Engineer: The target is a bacterial plasmid stabilization protein: MRYLLSFLPEVEEDAVSAYVWYEEKYKGLGEEFLRAFYASTAEIARTPNLYPKIYKNFHRKLLKRFPYAVYFLIESGAVIVYGLFHCARNPYLIQEKINNRPS

The starting minibinder is: VSEKVLRKAEEVVAEGGPTKVVLQQATEKLGHTLFQFAIEDKDGDVHLVFVLVKVDKDDNGTLKFFQKILIRAKADQ

The two are predicted to dock like this:
């Protein structure tokens, strides 16, 4: 059974910010980032419980090719993406940010 | 999101030939709008489609639209 997939607005804002940053480095790199991001969230939605919880009920999946991680919750047949953060970011600041995001 | 930007994104999605297009989410950031659509194709299969549109203005204030990305995510493999 496939889970419904949704994104908090802050996540899509961060995805656009990362797109712009990578596109400024090389034309086309921002597109590769967004494709990797959405491919990862589709994989998550198929089998979300494959990815272990790393903090409270939040699960985490690393993107391929990019040093970013996707943070999400599983609720009642849905995957809710809560965060998209660079892997070098302070884990306590990540935890604070996702705890302050409404769902 | 302005009606003009939304209509541009819907045009892009409609060119793929879906029978139904439903806007689920639109997010504006840094002069870009990221749209999420659910579409139904002719076989009745549902797909998520993500469209990134960049909007600039010319010297006369006329909106210029640049489709950046169209990504289809299959509802089933």
């Amino acid at each position: 059974m496939r889970y419904l997939l949704s994104f908090l607005p802050e996540v899509e804002e961060d995805a656009v910010s990362a797109y712009v940053w990578y596109e400024e480095k090389y034309k086309g790199l921002g597109e590769e980032f967004l494709r990797a991001f959405y491919a990862s969230t589709a994989e998550i939605a198929r089998t979300p419980n494959l990815y272990p919880k790393i903090y409270k009920n939040f699960h985490r999946k690393l993107l391929k090719r990019f040093p970013y991680a996707v943070y999400f919750l599983i609720e009642s047949g849905a995957v809710i993406v809560y965060g998209l953060f660079h892997c070098a970011r302070n884990p306590y600041l990540i935890q604070e940010k996702i705890n302050n995001r409404p769902s | 999101v302005s009606e003009k930007v939304l209509r541009k994104a819907e045009e892009v999605v409609a060119e793929g030939g879906p029978t139904k297009v439903v806007l689920q989410q639109a997010t504006e950031k840094l002069g870009h709008t990221l749209f999420q659509f659910a579409i139904e194709d002719k076989d009745g299969d549902v797909h998520l489609v993500f469209v990134l549109v960049k909007v600039d203005k010319d010297d006369n204030g006329t909106l210029k639209f640049f489709q950046k990305i169209l990504i289809r995510a299959k509802a089933d493999q």

Analyst: Every structure and every effect on binding here is a computed prediction, not a measurement.

Engineer: What does L70F, in the binder's fourth strand, do?

Analyst: Computed binding stays about level. Leu70 makes a backbone hydrogen bond to the target's Arg35, whereas Phe70 lies against target Glu31, Leu34, Arg35 and Tyr38. Binder Lys68 gains a salt bridge to Glu31, but binder Ile69 and Ile71 lose packing, so the gains and losses may cancel. The parent sequence keeps Leu70.

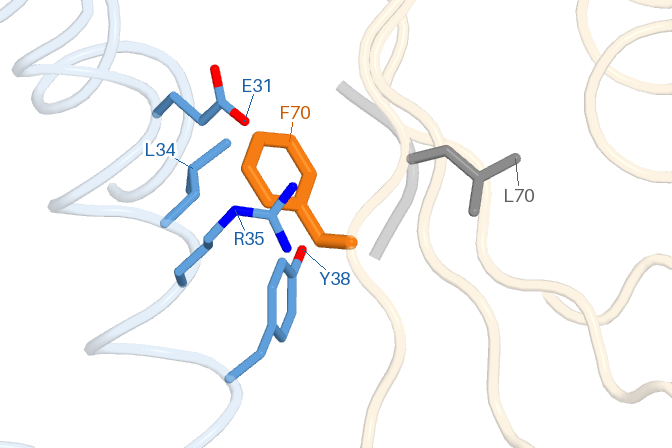
L70F beside target Glu31, Leu34, Arg35 and Tyr38, with the old side chain gray, the new one orange and target residues blue. Here and below, any dashes link polar atoms that lie close in one sampled model; the description keeps to bonds found in a majority of the models.

Engineer: And L34K, in the second strand?

Analyst: That variant ranks far lower and is dropped. The binder's Leu34 rests against target Glu12 and Val16; with lysine, no reliable binding arrangement emerges. Although lysine could in principle pair with glutamate, this spot probably depends on leucine's nonpolar surface and particular shape.

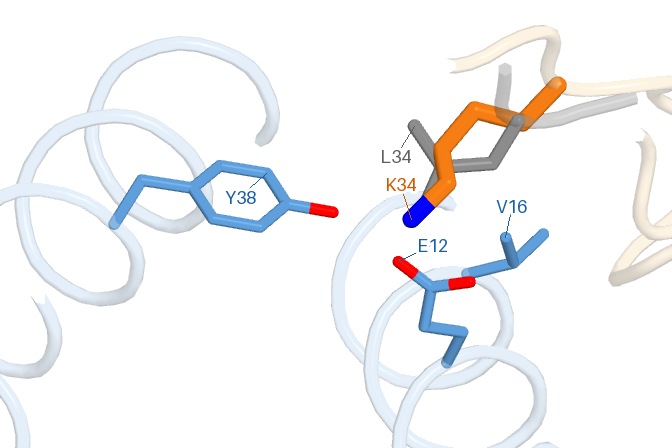
L34K laid onto the parent's pose, with target Glu12, Val16 and Tyr38.

Engineer: How about H32Y, on the same strand?

Analyst: It ranks about the same. His32 contacts Val16 and Tyr19 on a target helix, and the longer tyrosine also reaches Val20. The extra contact brings no clear predicted benefit, so histidine stays.

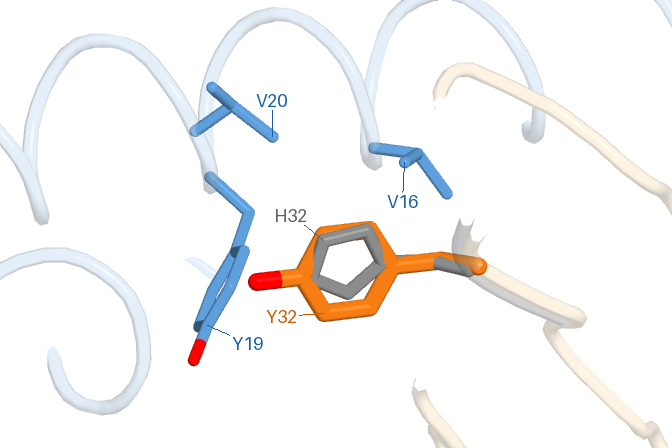
H32Y with target Val16, Tyr19 and Val20.

Engineer: What happens with I69M in the fourth strand?

Analyst: Predicted binding hardly changes. Ile69 touches target Tyr19 and Glu31, while the more flexible methionine touches target Glu31 and Leu34. That looks like an even trade of hydrophobic contacts, and the edit is not kept.

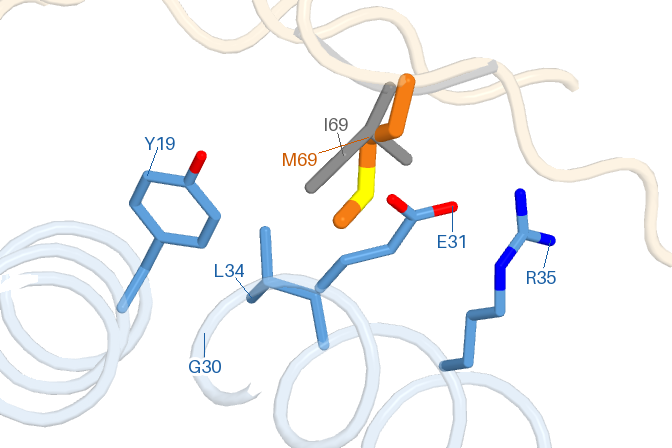
I69M with target Tyr19, Gly30, Glu31, Leu34 and Arg35.

Engineer: And Q67M, two residues earlier?

Analyst: It is predicted to boost binding and joins the parent sequence. Gln67 has no consistent partner on the target, but Met67 settles against Arg35, Tyr38 and Ala39. The binder repositions, bringing its Phe65 onto target Glu31, Leu34 and Arg35. In exchange, Ile69 leaves target Tyr19 and Glu31, and Leu70 loses its backbone hydrogen bond to Arg35. A flexible, nonpolar side chain plausibly suits this helical patch better than a polar amide, and the new Phe65 packing may contribute too.

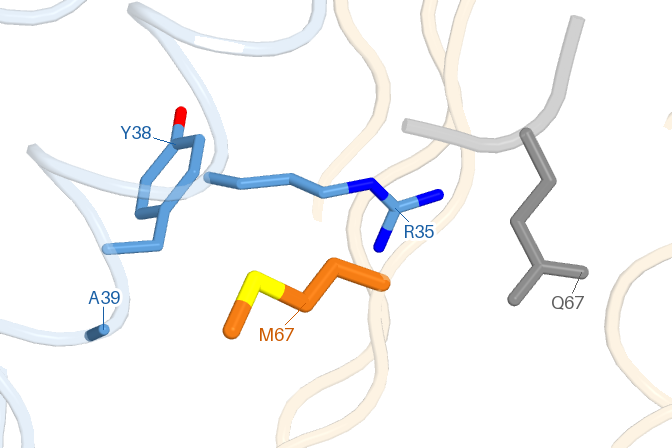
Q67M with target Arg35, Tyr38 and Ala39, the old binder laid onto the new pose.

Engineer: With Met67 in place, what does H32L do?

Analyst: Computed binding goes down sharply, so His32 remains. Leucine touches the same target residues, Val16 and Tyr19, but the binder moves. Its Gln25 loses a hydrogen bond to target Glu12, Thr27 leaves Glu13, and Leu30 trades Ser17 for Val16. Binder Lys29 gains contacts with Glu13 and Ser17, apparently without compensating. Histidine's shape may help align the neighboring strand.

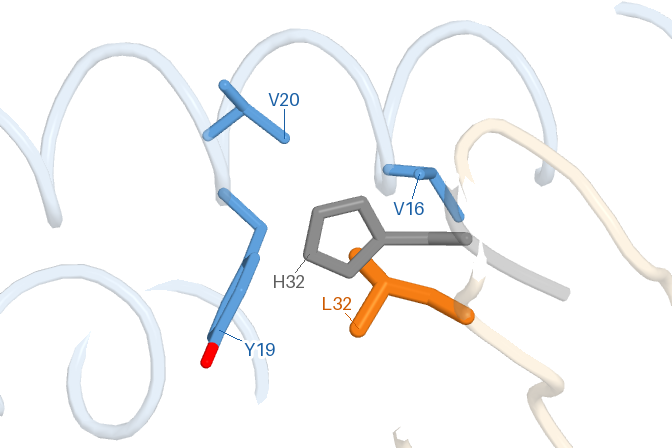
H32L with target Val16, Tyr19 and Val20.

Engineer: What about I71V, farther along the fourth strand?

Analyst: This variant ranks higher and becomes the parent sequence. Ile71 leans on the target's Met1, whereas valine, one carbon smaller, only grazes Arg2 and Tyr3. Binder Asp76 gains a salt bridge to target Arg2, while binder Phe66 loses a backbone hydrogen bond to Arg35. The benefit may be indirect, with the smaller side chain letting the binder's tail approach Arg2.

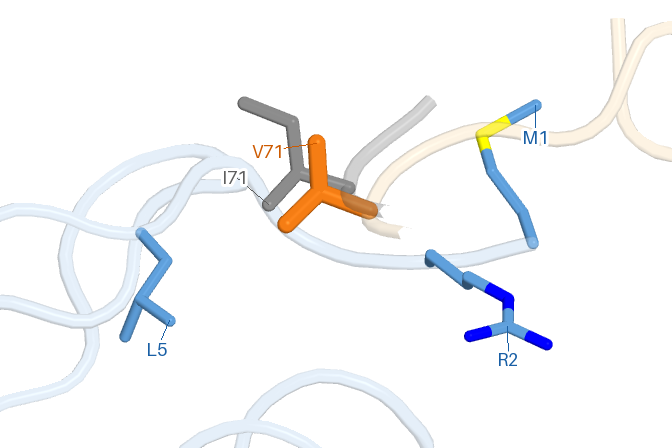
I71V with target Met1, Arg2 and Leu5.

Engineer: How does Q25R in the first strand fare?

Analyst: Its rank is essentially unchanged. Gln25 hydrogen-bonds to target Glu12 and to the backbone of Phe7. Arginine preserves the backbone bond and forms a salt bridge with Glu12, but the bridge from binder Asp76 to target Arg2 disappears. One charge pair may simply offset the other, and Gln25 stays.

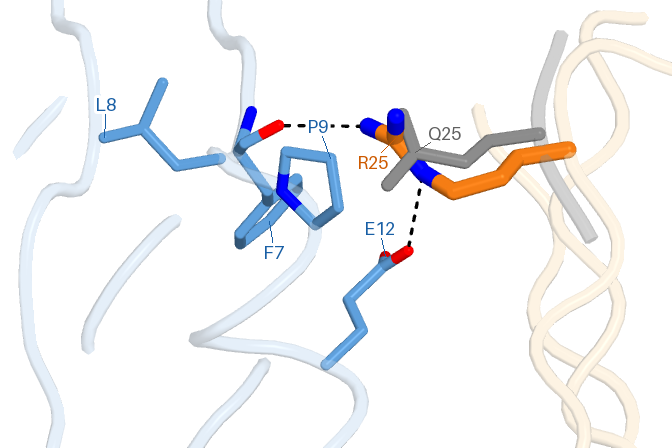
Q25R with target Phe7, Leu8, Pro9 and Glu12.

Engineer: And Q36R, in the second strand?

Analyst: It leaves computed binding about where it is and is not carried forward. Like Gln36, arginine lies against target Phe7, and it adds a salt bridge to Glu12. Binder His32 also reaches target Val20, and Phe66 regains its backbone bond to Arg35. However, binder Gln25 and Thr27 lose their hydrogen bonds to Glu12, suggesting that arginine merely displaces the glutamate's existing partners.

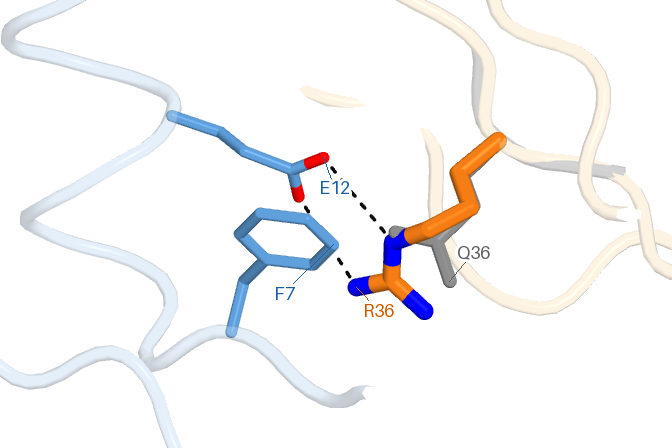
Q36R with target Phe7 and Glu12.

Engineer: What does I69V do in the fourth strand?

Analyst: It is predicted to destabilize the complex severely. In the parent sequence, Ile69 now sits against target Ala42; valine only brushes Tyr38. The binder shifts, and its Phe65 comes away from target Glu31, Leu34 and Arg35. Ile69 is retained. Its reach may help seat the strand, which fits the tolerance for the longer methionine in the starting design.

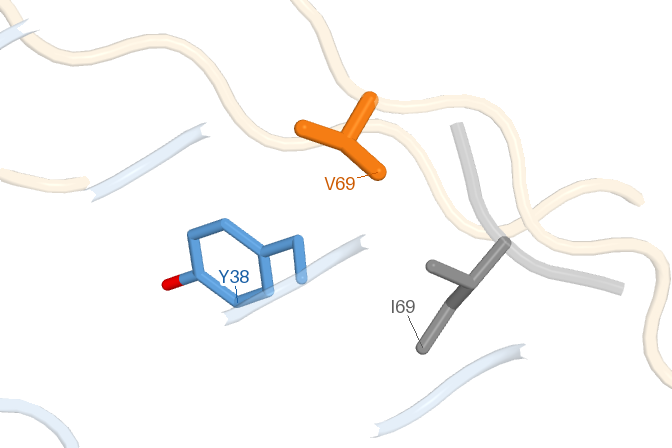
I69V with target Tyr38, the old binder laid onto the new pose.

Engineer: What about H32Y again, now alongside Met67 and Val71?

Analyst: This time it ranks far lower and is set aside. Tyrosine again adds target Val20 to histidine's contacts with Val16 and Tyr19, but now the binder moves and Phe65 loses target Glu31, Leu34 and Arg35. New contacts form from binder Leu34 to Tyr38, Lys68 to Glu31, and the Ile69 backbone to Arg35. An edit that is neutral in the starting design seems to conflict with the newer arrangement of the fourth strand.

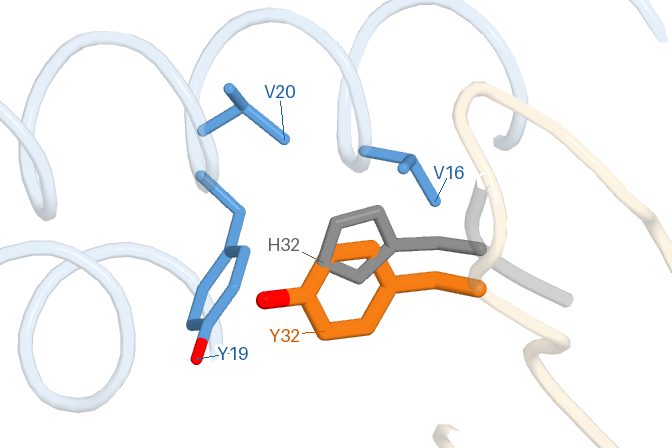
H32Y with target Val16, Tyr19 and Val20.

Engineer: And H47F, in the third strand?

Analyst: The variant is predicted to bind much more weakly, so His47 stays. Neither side chain makes lasting contact with the target, yet the binder shifts and Phe65 loses the same packing. The local contacts do not explain why.

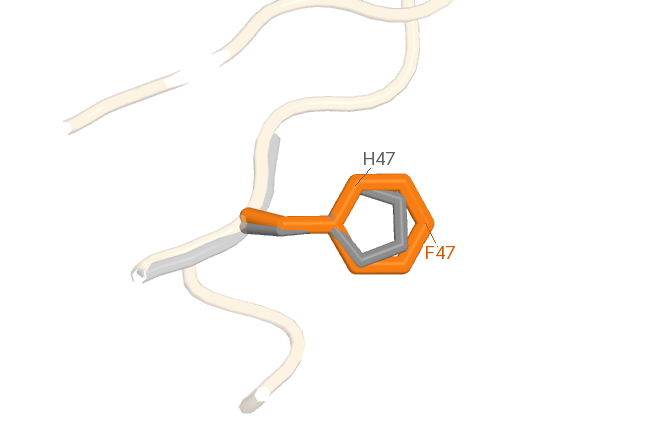
H47F, with no target residue close enough to be drawn.

Engineer: What comes of F50Y, also in the third strand?

Analyst: Computed binding goes down steeply, and the edit is discarded. Phe50 spans target Phe7 and Tyr38, while tyrosine keeps only Tyr38. As the binder moves, its Gln25 and Leu34 lose target Glu12, and its Leu48 loses Leu5. Binder Leu34 picks up Tyr38, and Lys68 and Leu70 meet target Glu31. The added hydroxyl probably fits poorly between the aromatic rings, where it would need both room and a hydrogen-bond partner.

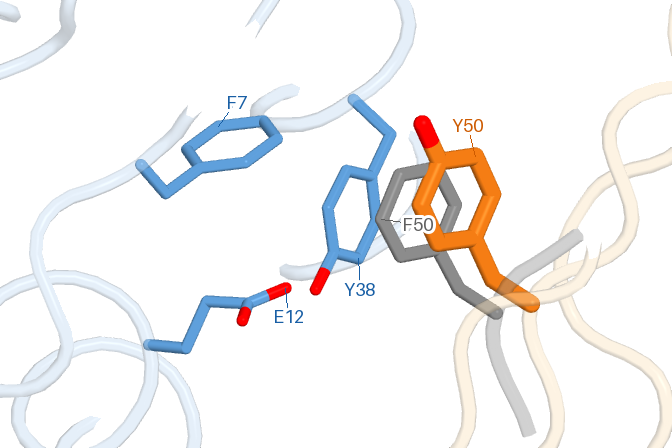
F50Y with target Phe7, Glu12 and Tyr38.

Engineer: How about L52Y, two residues along?

Analyst: It ranks far below the parent sequence and is not kept. Leu52 rests on target Tyr19, but with tyrosine the binder cannot be placed with confidence. A rigid ring with a polar group may be a poor match for a site that accommodates leucine.

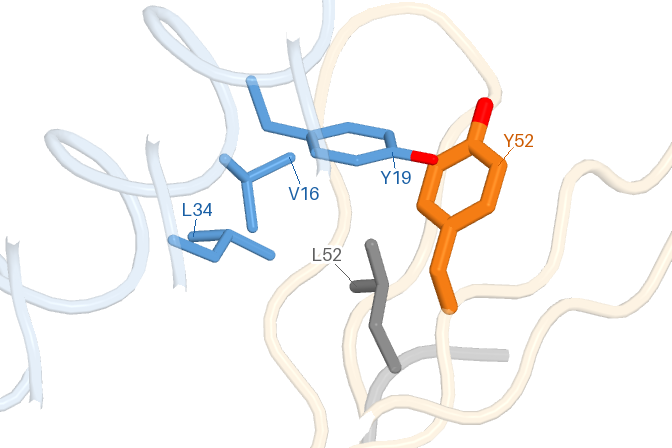
L52Y with target Val16, Tyr19 and Leu34.

Engineer: What does L34F do in the binder's second strand?

Analyst: It is predicted to diminish binding greatly, so leucine stays. Leucine's packing against target Glu12 and Val16 gives way to an uncertain arrangement. Since both lysine and phenylalanine fare badly, size and shape appear to matter here as well as hydrophobicity.

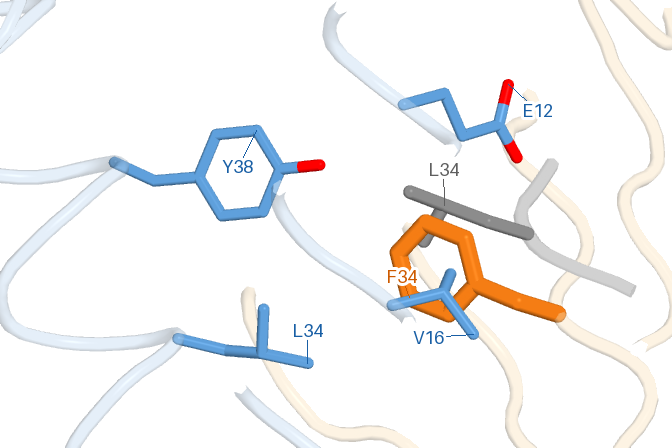
L34F with target Glu12, Val16, Leu34 and Tyr38.

Engineer: And L52H, in the third strand?

Analyst: That variant ranks far lower too. Leucine's contact with target Tyr19 has no dependable counterpart, because the variant's placement is unresolved. Histidine is smaller than tyrosine, so polarity or flat ring shape is a likelier shared problem than bulk alone. Leu52 remains.

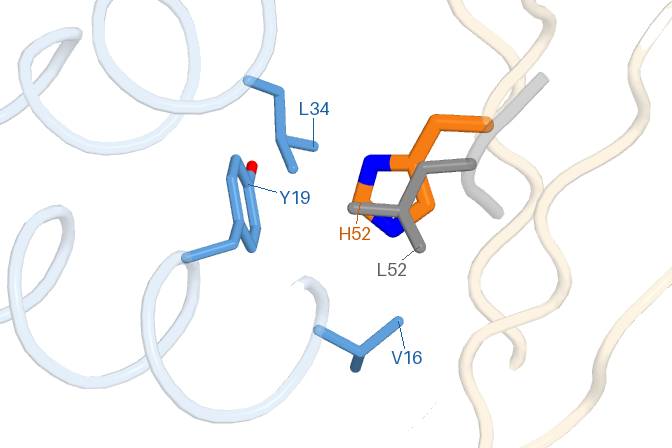
L52H with target Val16, Tyr19 and Leu34.

Engineer: What happens with M67W in the fourth strand?

Analyst: It is predicted to destabilize the complex greatly, and Met67 stays. Methionine nestles against target Arg35, Tyr38 and Ala39, whereas tryptophan finds no stable contact. In the shifted binder, Leu30, Leu34 and Leu48 lose target Ser17, Glu12 and Leu5 respectively, while Lys29, Lys68 and Ile69 pick up Ser17, Glu31 and Arg35. Tryptophan is probably too bulky for this patch, much as glutamine seems too polar.

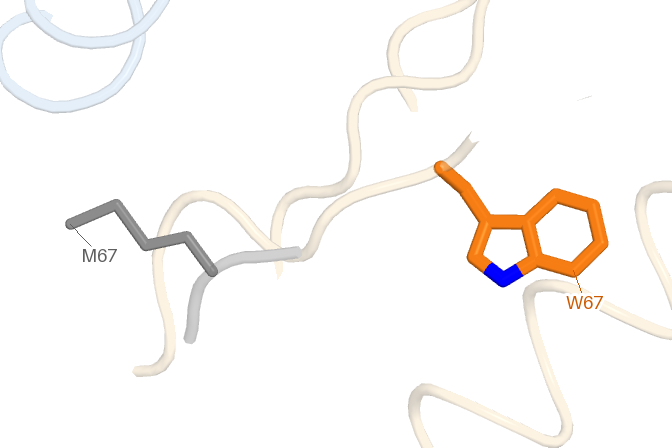
M67W, the old binder laid onto the new pose, with no target residue close enough to be drawn.

Engineer: Which design ranks highest overall?

Analyst: The one carrying Q67M and I71V, which ranks far above the start and has a confidently predicted interface: VSEKVLRKAEEVVAEGGPTKVVLQQATEKLGHTLFQFAIEDKDGDVHLVFVLVKVDKDDNGTLKFFMKILVRAKADQ

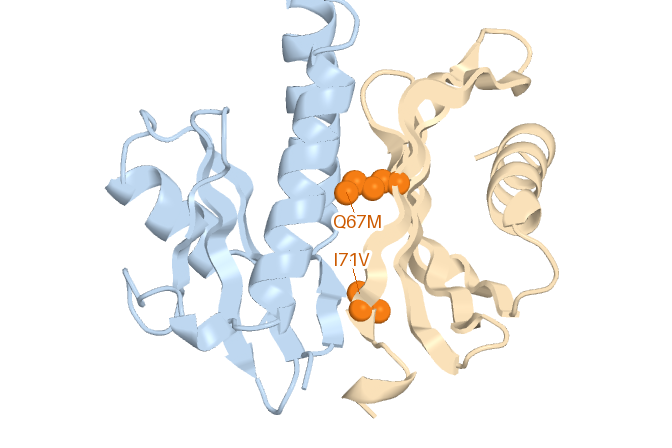
The final complex, with the target pale blue, the binder pale orange and the side chains changed by Q67M and I71V as orange spheres.

Engineer: So what does this target want from a binder?

Analyst: The predictions favor a closely fitted, largely nonpolar sheet face. Binder positions 34 and 52 favor leucine, against target Val16 and Tyr19 respectively, and position 50 favors phenylalanine between target Phe7 and Tyr38. On the fourth strand, a flexible methionine at 67 covers target Arg35, Tyr38 and Ala39, flanked by binder Phe65 and Ile69. A smaller valine is preferred at 71, accompanied by a salt bridge from binder Asp76 to target Arg2. Histidine is favored at 32, and binder Gln25 and Thr27 supply hydrogen bonds to target Glu12, where an added arginine partner brings no clear gain.

The predictions disfavor lysine or phenylalanine at binder position 34, polar rings at 52, a hydroxyl at 50, tryptophan at 67 and shortening at 69. They also disfavor leucine or tyrosine at 32 with Met67 present, and phenylalanine at 47 despite its lack of steady target contact. Because several of these edits shift the whole binder, any new contact needs weighing against those lost elsewhere.